Client: The target is protein phosphatase 1 regulatory subunit 3B-like, from Hexacorallia: MSNSRLRKTSSLRGRELLPINDDDDEDGCHGHSILRRHSSLPPKRKNVHFADGFGKPLVSVFSEEEYNIHVAIAAAKRELQNAKKSLKVCFEQPVASEGFRERIEKQFVCLENAVTSQNSLMGTIKVMNIAFHKEVFVRYTLDSWNSHTDVMCSYVQDSNDGITDRFSFAITIPEYFIASGDSFEFAVCYKSDGNEYWDNNGGINYRVECTSAVHNNESHLNGF

The starting minibinder is: MDLYQELHNKFFDLFGDGSISEEEREELVKEFIRKLIEKGERTEEEEQLLQFMLDYYVQNFAN

Structure prediction before any mutation:
């Protein structure tokens, strides 16, 4: 039995990533979580490791690329299991709702979708193509609007369909906030030709909560 | 169109396509991850997208 070294073979993200050792400089640029912007694959392990004692036939079942995908997913799953909390949106994706097109036409801006990972929120926004210069940002608060942070969004190339344009954004949430288990909210702003348009989700904003990253008990782990 | 733009756009388009089941979304996201892994040398933005999609995948599909 083994020892399933698997749980420990941090070779996927182990010390090899540490040689980058430069995190402190980058803290000033990123705030808190420099979790590991590193590669999600182990450096160079090319491998299908026949030699690993348990390594019977991963090779015969997986191509090298399928093995590398399996390794990357396993590493991300371990990170999720080590995290106590992660982000979850508390709203229906606007693009999937029935009145999405009408909202864009009436408000001139609407969140299209927002998707979370452990500590990040990424998403897209649709705006009406009513001017050449467009400025889009997300405003979010971690403290019930005692303060806020604005994140500029980037135009998504080739997204214009003659009527709307698409912008994208990414927000990373500090670890201390995620650990607190609190929730935060955001709204979206579109500035064009001296006008300012907001999508604030009908006045209640878009809420994101920090919740348990793992299912309620370990029976979902199964094996390994 | 470069790989980042292609996969970024395809990934976010999944959330507006009501004809895609949860199982189909899982397979498509896994395929997008595979394409980034197969590229080998990735740009910084490709790495960030890859890590984001991996985190999304395990949170939603790998329990």
């Amino acid at each position: 039995m083994s020892n399933s070294r698997l749980r420990k073979t941090s070779s996927l993200r182990g010390r090899e990533l540490l040689p980058i050792n430069d995190d402190d400089d980058e803290d000033g640029c990123h705030g808190h979580s420099i979790l590991r912007r590193h590669s999600s694959l182990p450096p160079k392990r090319k491998n299908v490791h026949f030699a690993d004692g348990f390594g019977k036939p991963l090779v015969s079942v997986f191509s090298e690329e399928e093995y590398n995908i399996h390794v990357a997913i396993a590493a991300a799953k371990r990170e999720l299991q080590n995290a106590k909390k992660s982000l979850k949106v508390c709203f229906e994706q606007p693009v999937a709702s029935e009145g999405f097109r009408e909202r864009i036409e009436k408000q001139f801006v609407c969140l299209e979708n927002a998707v979370t990972s452990q500590n990040s929120l990424m998403g897209t926004i649709k705006v009406m193509n009513i001017a050449f210069h467009k400025e889009v940002f997300v405003r979010y608060t971690l403290d019930s609007w005692n303060s806020h942070t604005d994140v500029m969004c980037s135009y998504v190339q080739d997204s214009n369909d003659g009527i709307t344009d698409r912008f994208s954004f990414a927000i990373t949430i500090p670890e201390y906030f995620i650990a607190s288990g609190d929730s935060f909210e955001f709204a979206v702003c579109y500035k064009s030709d001296g006008n300012e348009y907001w999508d604030n989700n009908g006045g209640i904003n878009y809420r994101v909560e920090c919740t348990s990253a793992v299912h309620n008990n370990e029976s979902h782990l199964n094996g390994f | 169109m470069d790989l980042y733009q292609e996969l970024h756009n395809k990934f976010f388009d999944l959330f507006g396509d009501g004809s895609i089941s949860e199982e189909e979304r899982e397979e498509l996201v896994k395929e997008f991850i595979r394409k980034l892994i197969e590229k080998g040398e990735r740009t910084e933005e490709e790495e960030q997208l890859l890590q984001f999609m991996l985190d999304y995948y395990v949170q939603n599909f790998a329990n």

Consultant: All structures and binding effects here are computed predictions, not experimental findings.

Client: How does a binder with Phe12Met and Gln48Phe rank against the starting sequence?

Consultant: Above it in predicted binding, so it becomes the parent sequence. In helix 1, Met12 keeps phenylalanine's contacts around target Val115 and Met122. In helix 3, Gln48 has no steady partner, whereas Phe48 reaches target Ser120, Met122 and Ala170. Added nonpolar burial may help, though neither change is isolated.

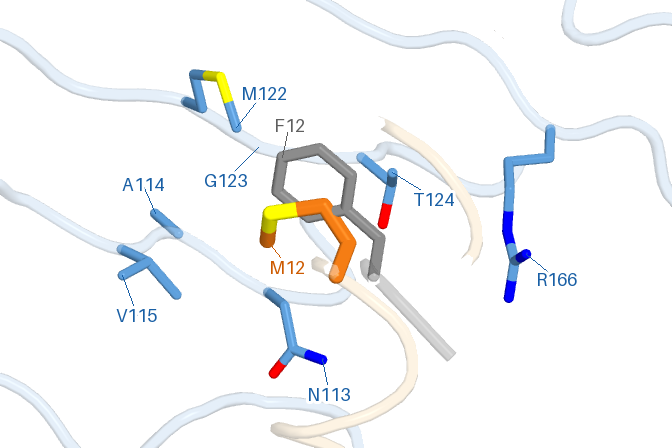
Phe12Met near target Val115 and Met122, with the old side chain gray, the new orange and target residues blue. In every panel, a dashed line is a polar contact in that particular model; only those that persist from model to model count as bonds in the text.

Client: Is Lys30Ser with Phe52Pro and Ala62Val an improvement or a regression?

Consultant: A large predicted regression, with no reliable pose. Binder Lys30 and Ala62 only graze the target, but Phe52 covers its strand pair around Val115 and Met122. Proline probably sacrifices that packing and disrupts helix 3.

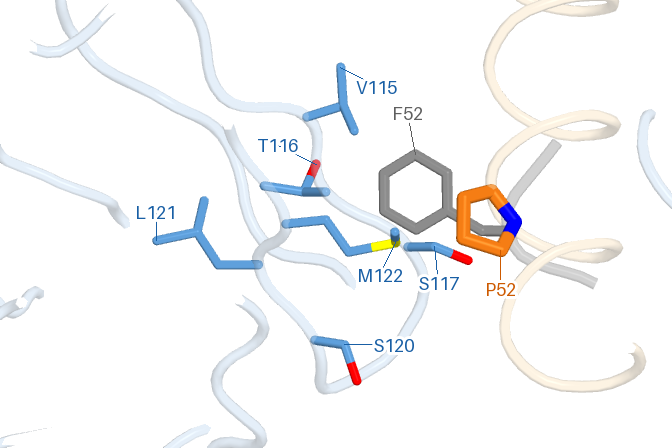
Phe52Pro beside target Val115, Ser117 and Met122.

Client: Would you expect weaker binding with His8Phe, Phe15Val and Tyr56Asn?

Consultant: No, I expect better binding, and this becomes the parent sequence. Binder Phe8 adds target Thr124 to histidine's contacts, and loop residue Val15 keeps target Val115 while reaching Gln93. Asn56 trades packing on target Val115 for a hydrogen bond to the Thr116 backbone and contact with Phe224. The pose shifts, and the credit can't be divided.

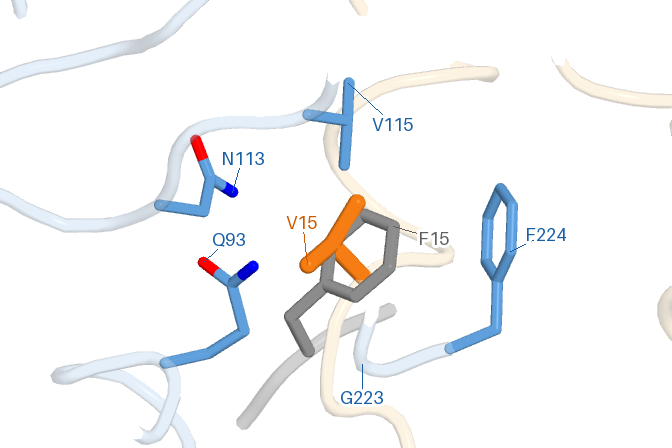
Phe15Val near target Gln93, Asn113 and Val115.

Client: Is binding lost with Phe48Trp and Tyr57Val?

Consultant: Yes, predicted binding declines sharply. Trp48 still meets target Ser120 and Met122, but Val57 hardly reaches target Ile73, where tyrosine rests. Binder Asn56 also loses its hydrogen bond. Extra bulk at 48 or lost reach at 57 could be responsible.

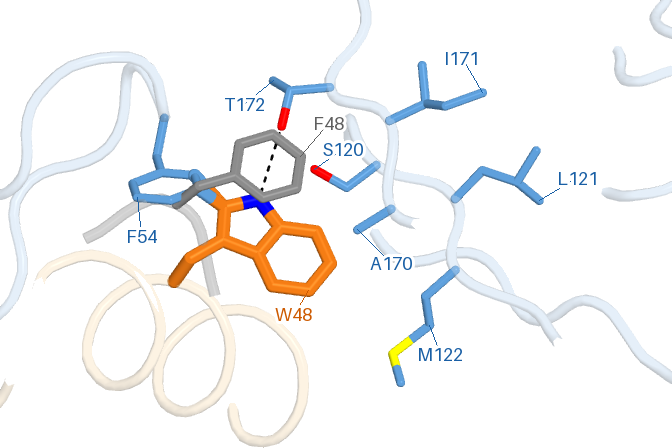
Phe48Trp near target Ser120, Met122 and Ala170.

Client: What do Phe8His, Arg25Lys and Glu45Lys do to affinity?

Consultant: They raise predicted affinity, giving a new parent sequence. The restored His8 keeps only target Met122, which binder Phe11 and Met12 now contact too. In helix 2, Lys25 retains arginine's packing on target Phe224 and adds a hydrogen bond to its backbone, a plausible gain. Position 45 has no steady contact either way.

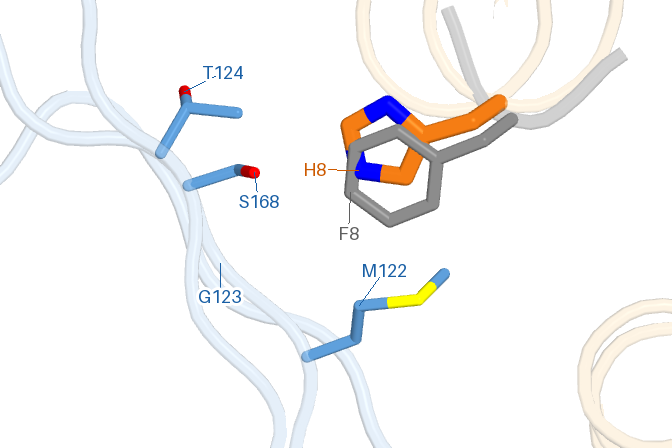
Phe8His near target Met122, Thr124 and Ser168.

Client: Does the Glu47Lys, Asp55His mutant hold on more tightly?

Consultant: Seemingly not; its modelled grip loosens. Position 47 loses a marginal contact. Asp55 touches target Ser117 and hydrogen-bonds to the Gln118 backbone, whereas His55 turns to target Ala76, Leu80 and Glu79. Its new hydrogen bond to Glu79 apparently doesn't compensate.

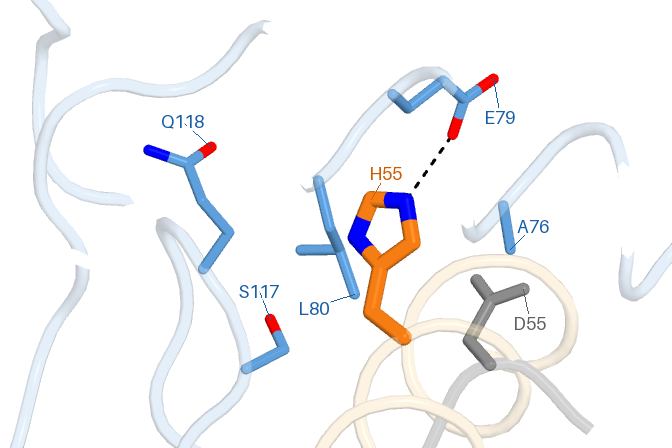
Asp55His among target Glu79, Leu80, Ser117 and Gln118.

Client: Where does Leu14His with Ala62Lys rank?

Consultant: Far below the parent sequence in the predictions. Lys62 finds target Leu221, but His14 abandons leucine's nonpolar contact with target Phe224. Binder Met12 and Val15 also lose their backbone hydrogen bonds to target Asn113, suggesting that helix 1 is unseated.

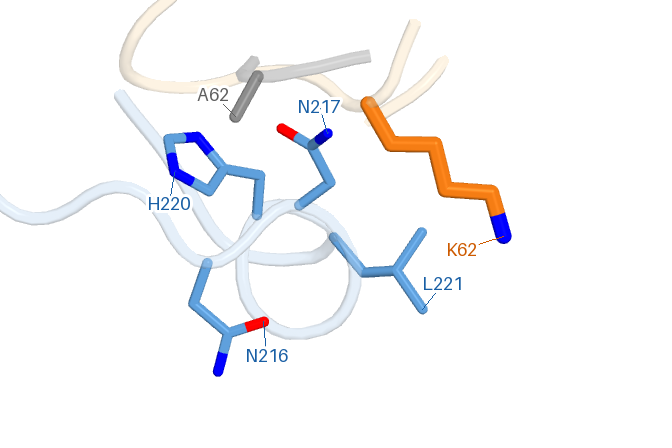
Ala62Lys near target His220 and Leu221.

Client: Do Phe11Arg, Glu44Asp and Phe61Leu improve binding or set it back?

Consultant: They bring a large predicted setback, and no dependable pose emerges. Binder Phe11 lies against target Val115, Met122 and Phe224, a greasy patch that probably suits charged arginine poorly. Binder Phe61 also contacts Phe224, so shrinking it may contribute. Glu44 is peripheral.

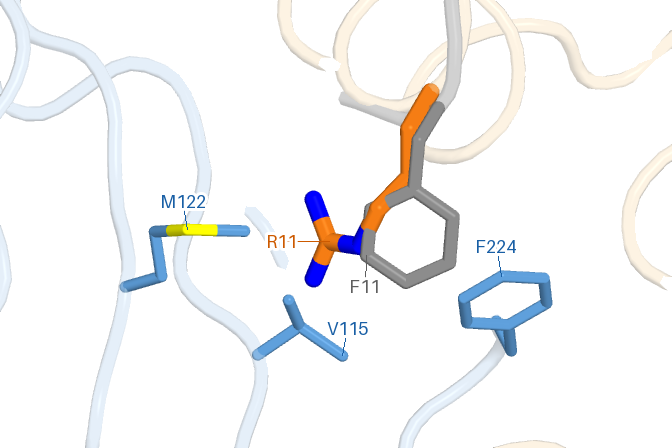
Phe11Arg laid onto the parent sequence's pose, near target Val115, Met122 and Phe224.

Client: Should I anticipate weaker binding from Met1Ile, Glu22Phe and Phe52Pro?

Consultant: Yes, much weaker binding is anticipated, in a different pose. Neither Ile1 nor Phe22 finds a steady partner, and Pro52 retains only target Met122 from phenylalanine's broad footprint. Proline is again the likeliest cause.

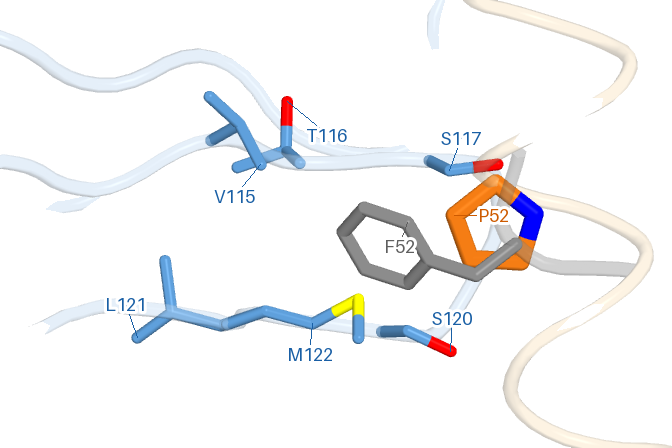
Phe52Pro near target Val115, Ser120 and Met122.

Client: Do Glu44Asp and Leu54Met cost any binding?

Consultant: No, predicted binding is preserved, and the parent sequence stays. Asp44 drops a faint contact with target Ile34. Met54 keeps target Ala72 but loses Ile73, so this helical surface seems to tolerate another nonpolar shape.

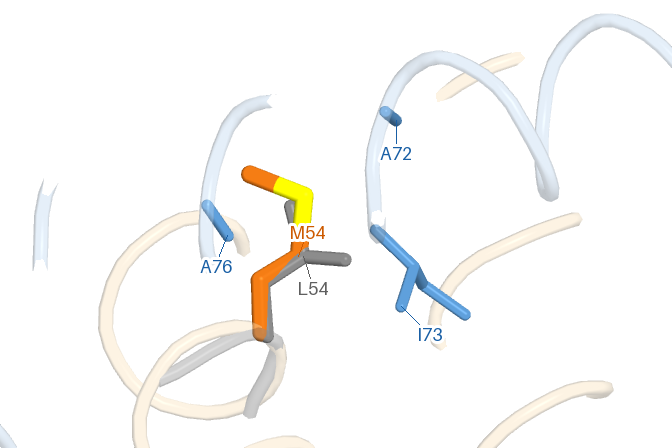
Leu54Met beside target Ala72 and Ile73.

Client: How do Arg34Phe, Glu44Asp and Gln51Leu affect affinity?

Consultant: They lower predicted affinity greatly. Phe34 keeps target Ile69 but also meets Glu65 and Glu66, acidic neighbors that probably prefer arginine. Asp44 and Leu51 have no steady partners, and binder Met12 and Val15 lose their hydrogen bonds to target Asn113.

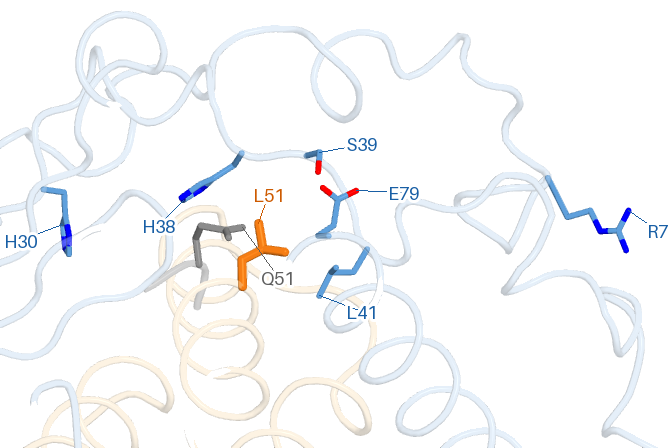
Gln51Leu near target His38, Ser39 and Leu41.

Client: Is the grip tighter with Phe52Val, Asn56Gln and Ala62Glu?

Consultant: Seemingly not; the modelled grip stays similar. Val52 keeps only target Ser117 and Met122, Gln56 preserves the hydrogen bond to the target's Thr116 backbone, and Glu62 gains a salt bridge with target Lys77. New polar contacts may offset the lost packing. Nothing is carried forward.

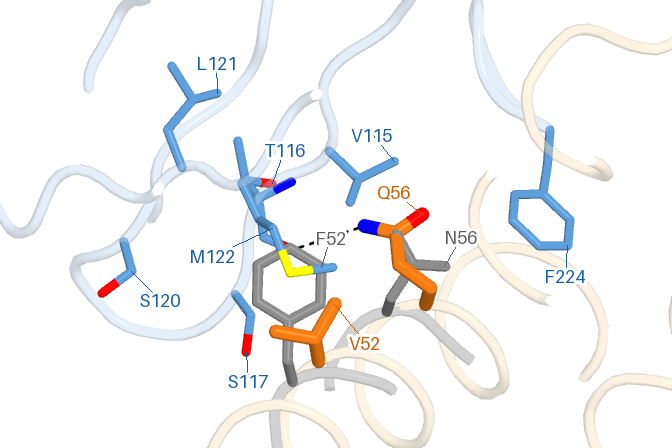
Phe52Val and Asn56Gln near target Val115, Thr116 and Met122.

Client: How does Asp13Leu with Arg34Leu rank?

Consultant: Far below the parent sequence in predicted binding. Leu13 cannot form aspartate's salt bridge with target Arg166, and Leu34 moves from target Ile69 to acidic Glu65. Either lost charge could matter.

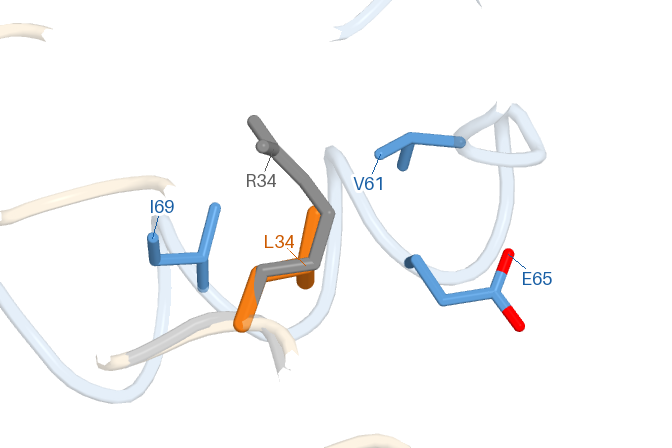
Arg34Leu near target Glu65 and Ile69, with the old binder laid onto the new pose.

Client: Is Asp13Glu with Val58Leu a step forward or back?

Consultant: A large step back, as predicted. Yet Glu13 keeps the salt bridge to target Arg166, and Leu58 keeps target Ala76, Lys77 and Leu80, so these contacts don't explain it. Longer side chains may displace the binder, whose Phe11 and Leu14 leave target Phe224.

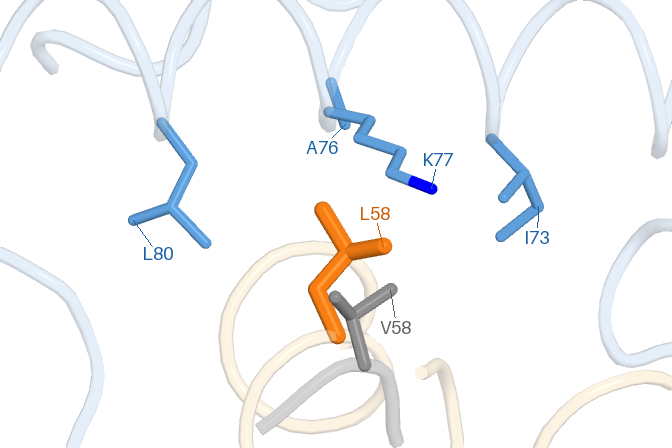
Val58Leu against target Ala76, Lys77 and Leu80.

Client: Would Arg34Glu, Glu47Pro and Phe52Leu be expected to weaken binding?

Consultant: Yes, much weaker binding is expected, with no trustworthy pose. Glu34 would put negative charge near target Glu65, Pro47 could distort helix 3, and Leu52 offers less surface than phenylalanine. Since valine at 52 appears in a neutral mutant, I suspect the other changes more.

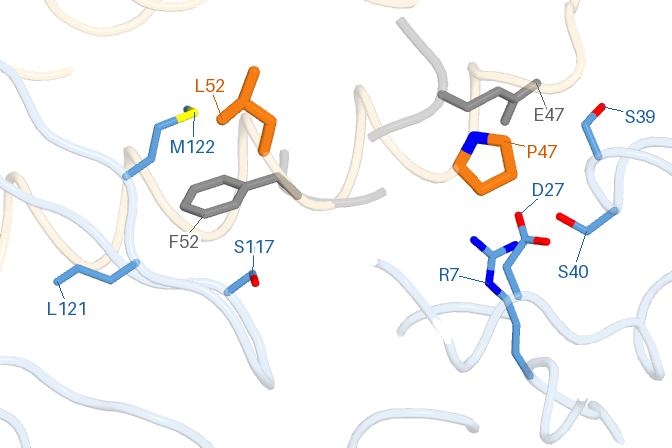
Phe52Leu and Glu47Pro laid onto the parent sequence's pose, near target Ser39, Ser117 and Met122.

Client: Is binding lost with Lys25Arg, Asn56Tyr and Gln59Glu?

Consultant: Yes, predicted binding falls steeply. Arg25 loses target Phe224, and Tyr56 returns to target Val115, giving up the Thr116 hydrogen bond. Both undo changes from earlier gains. Glu59 stays on target Leu80 but switches its hydrogen bond from Ser86 to the Gln118 backbone.

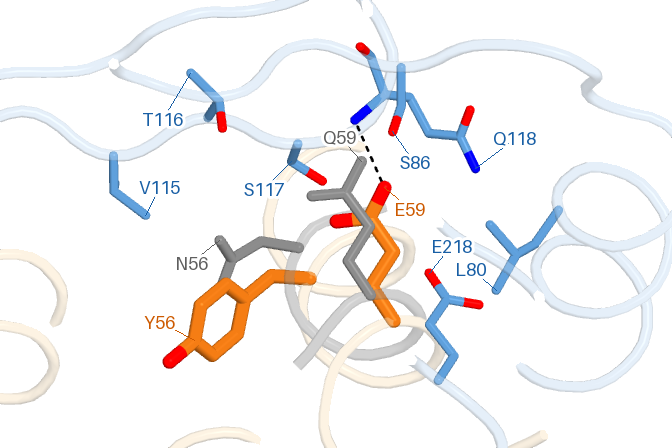
Gln59Glu and Asn56Tyr near target Leu80, Val115 and Gln118.

Client: What do Asn9Ile and Asp55Glu do to affinity?

Consultant: Nothing meaningful; predicted affinity holds steady. Ile9 settles against target Val156, which asparagine only brushes. Glu55 keeps the hydrogen bond to the target's Gln118 backbone and adds Leu80, but approaches like-charged Glu79, while binder Phe11 loses its packing. These effects may cancel.

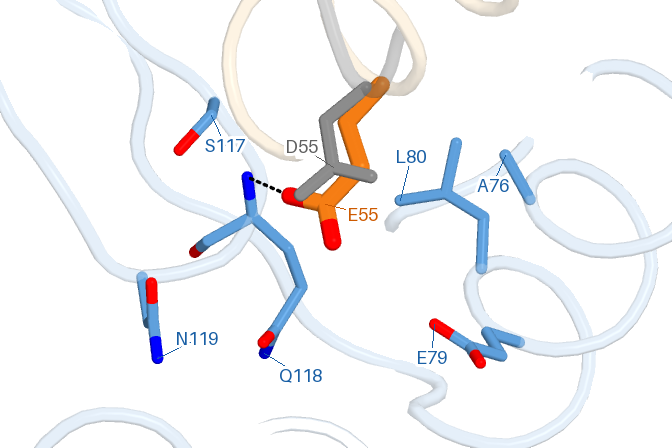
Asp55Glu near target Glu79, Leu80 and Gln118.

Client: Which design comes out best overall?

Consultant: The parent sequence carrying Phe12Met, Phe15Val, Arg25Lys, Glu45Lys, Gln48Phe and Tyr56Asn. It is predicted to bind far better than the start, with a confidently modelled interface.

Its sequence is: MDLYQELHNKFMDLVGDGSISEEEKEELVKEFIRKLIEKGERTEKEEFLLQFMLDNYVQNFAN

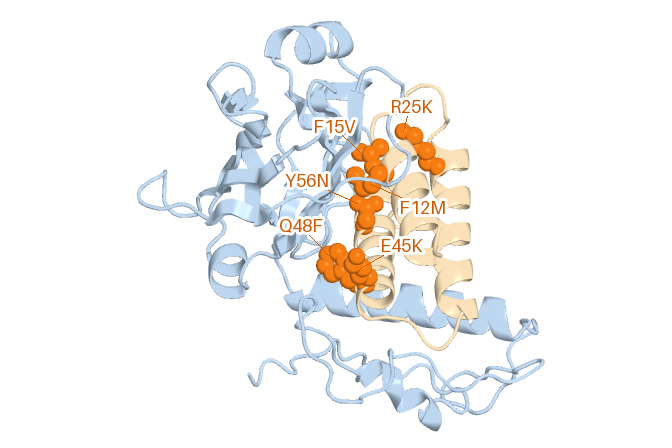
The final complex, with the target pale blue, the binder pale orange and side chains that differ from the start as orange spheres.

Client: What does this target want from a binder?

Consultant: The predictions favor nonpolar cover around target Val115, Met122 and Phe224, supplied by binder Phe11, Met12, Leu14, Val15, Phe48 and Phe52. Binder Leu54, Tyr57 and Val58 cover the target helix from Ala72 to Leu80.

They also favor polar partners for the target's backbone: binder Lys25 at Phe224, Asp55 or glutamate at Gln118, and Asn56 or glutamine at Thr116. Binder Asp13 suits target Arg166, and Arg34 suits the acidic surroundings of target Ile69.

They disfavor proline in helix 3, charged or polar residues at binder positions 11 and 14, and replacing Arg34. Even modest lengthening at 13 and 58 together fares badly. Because every mutant combines changes, each single-position preference remains an inference.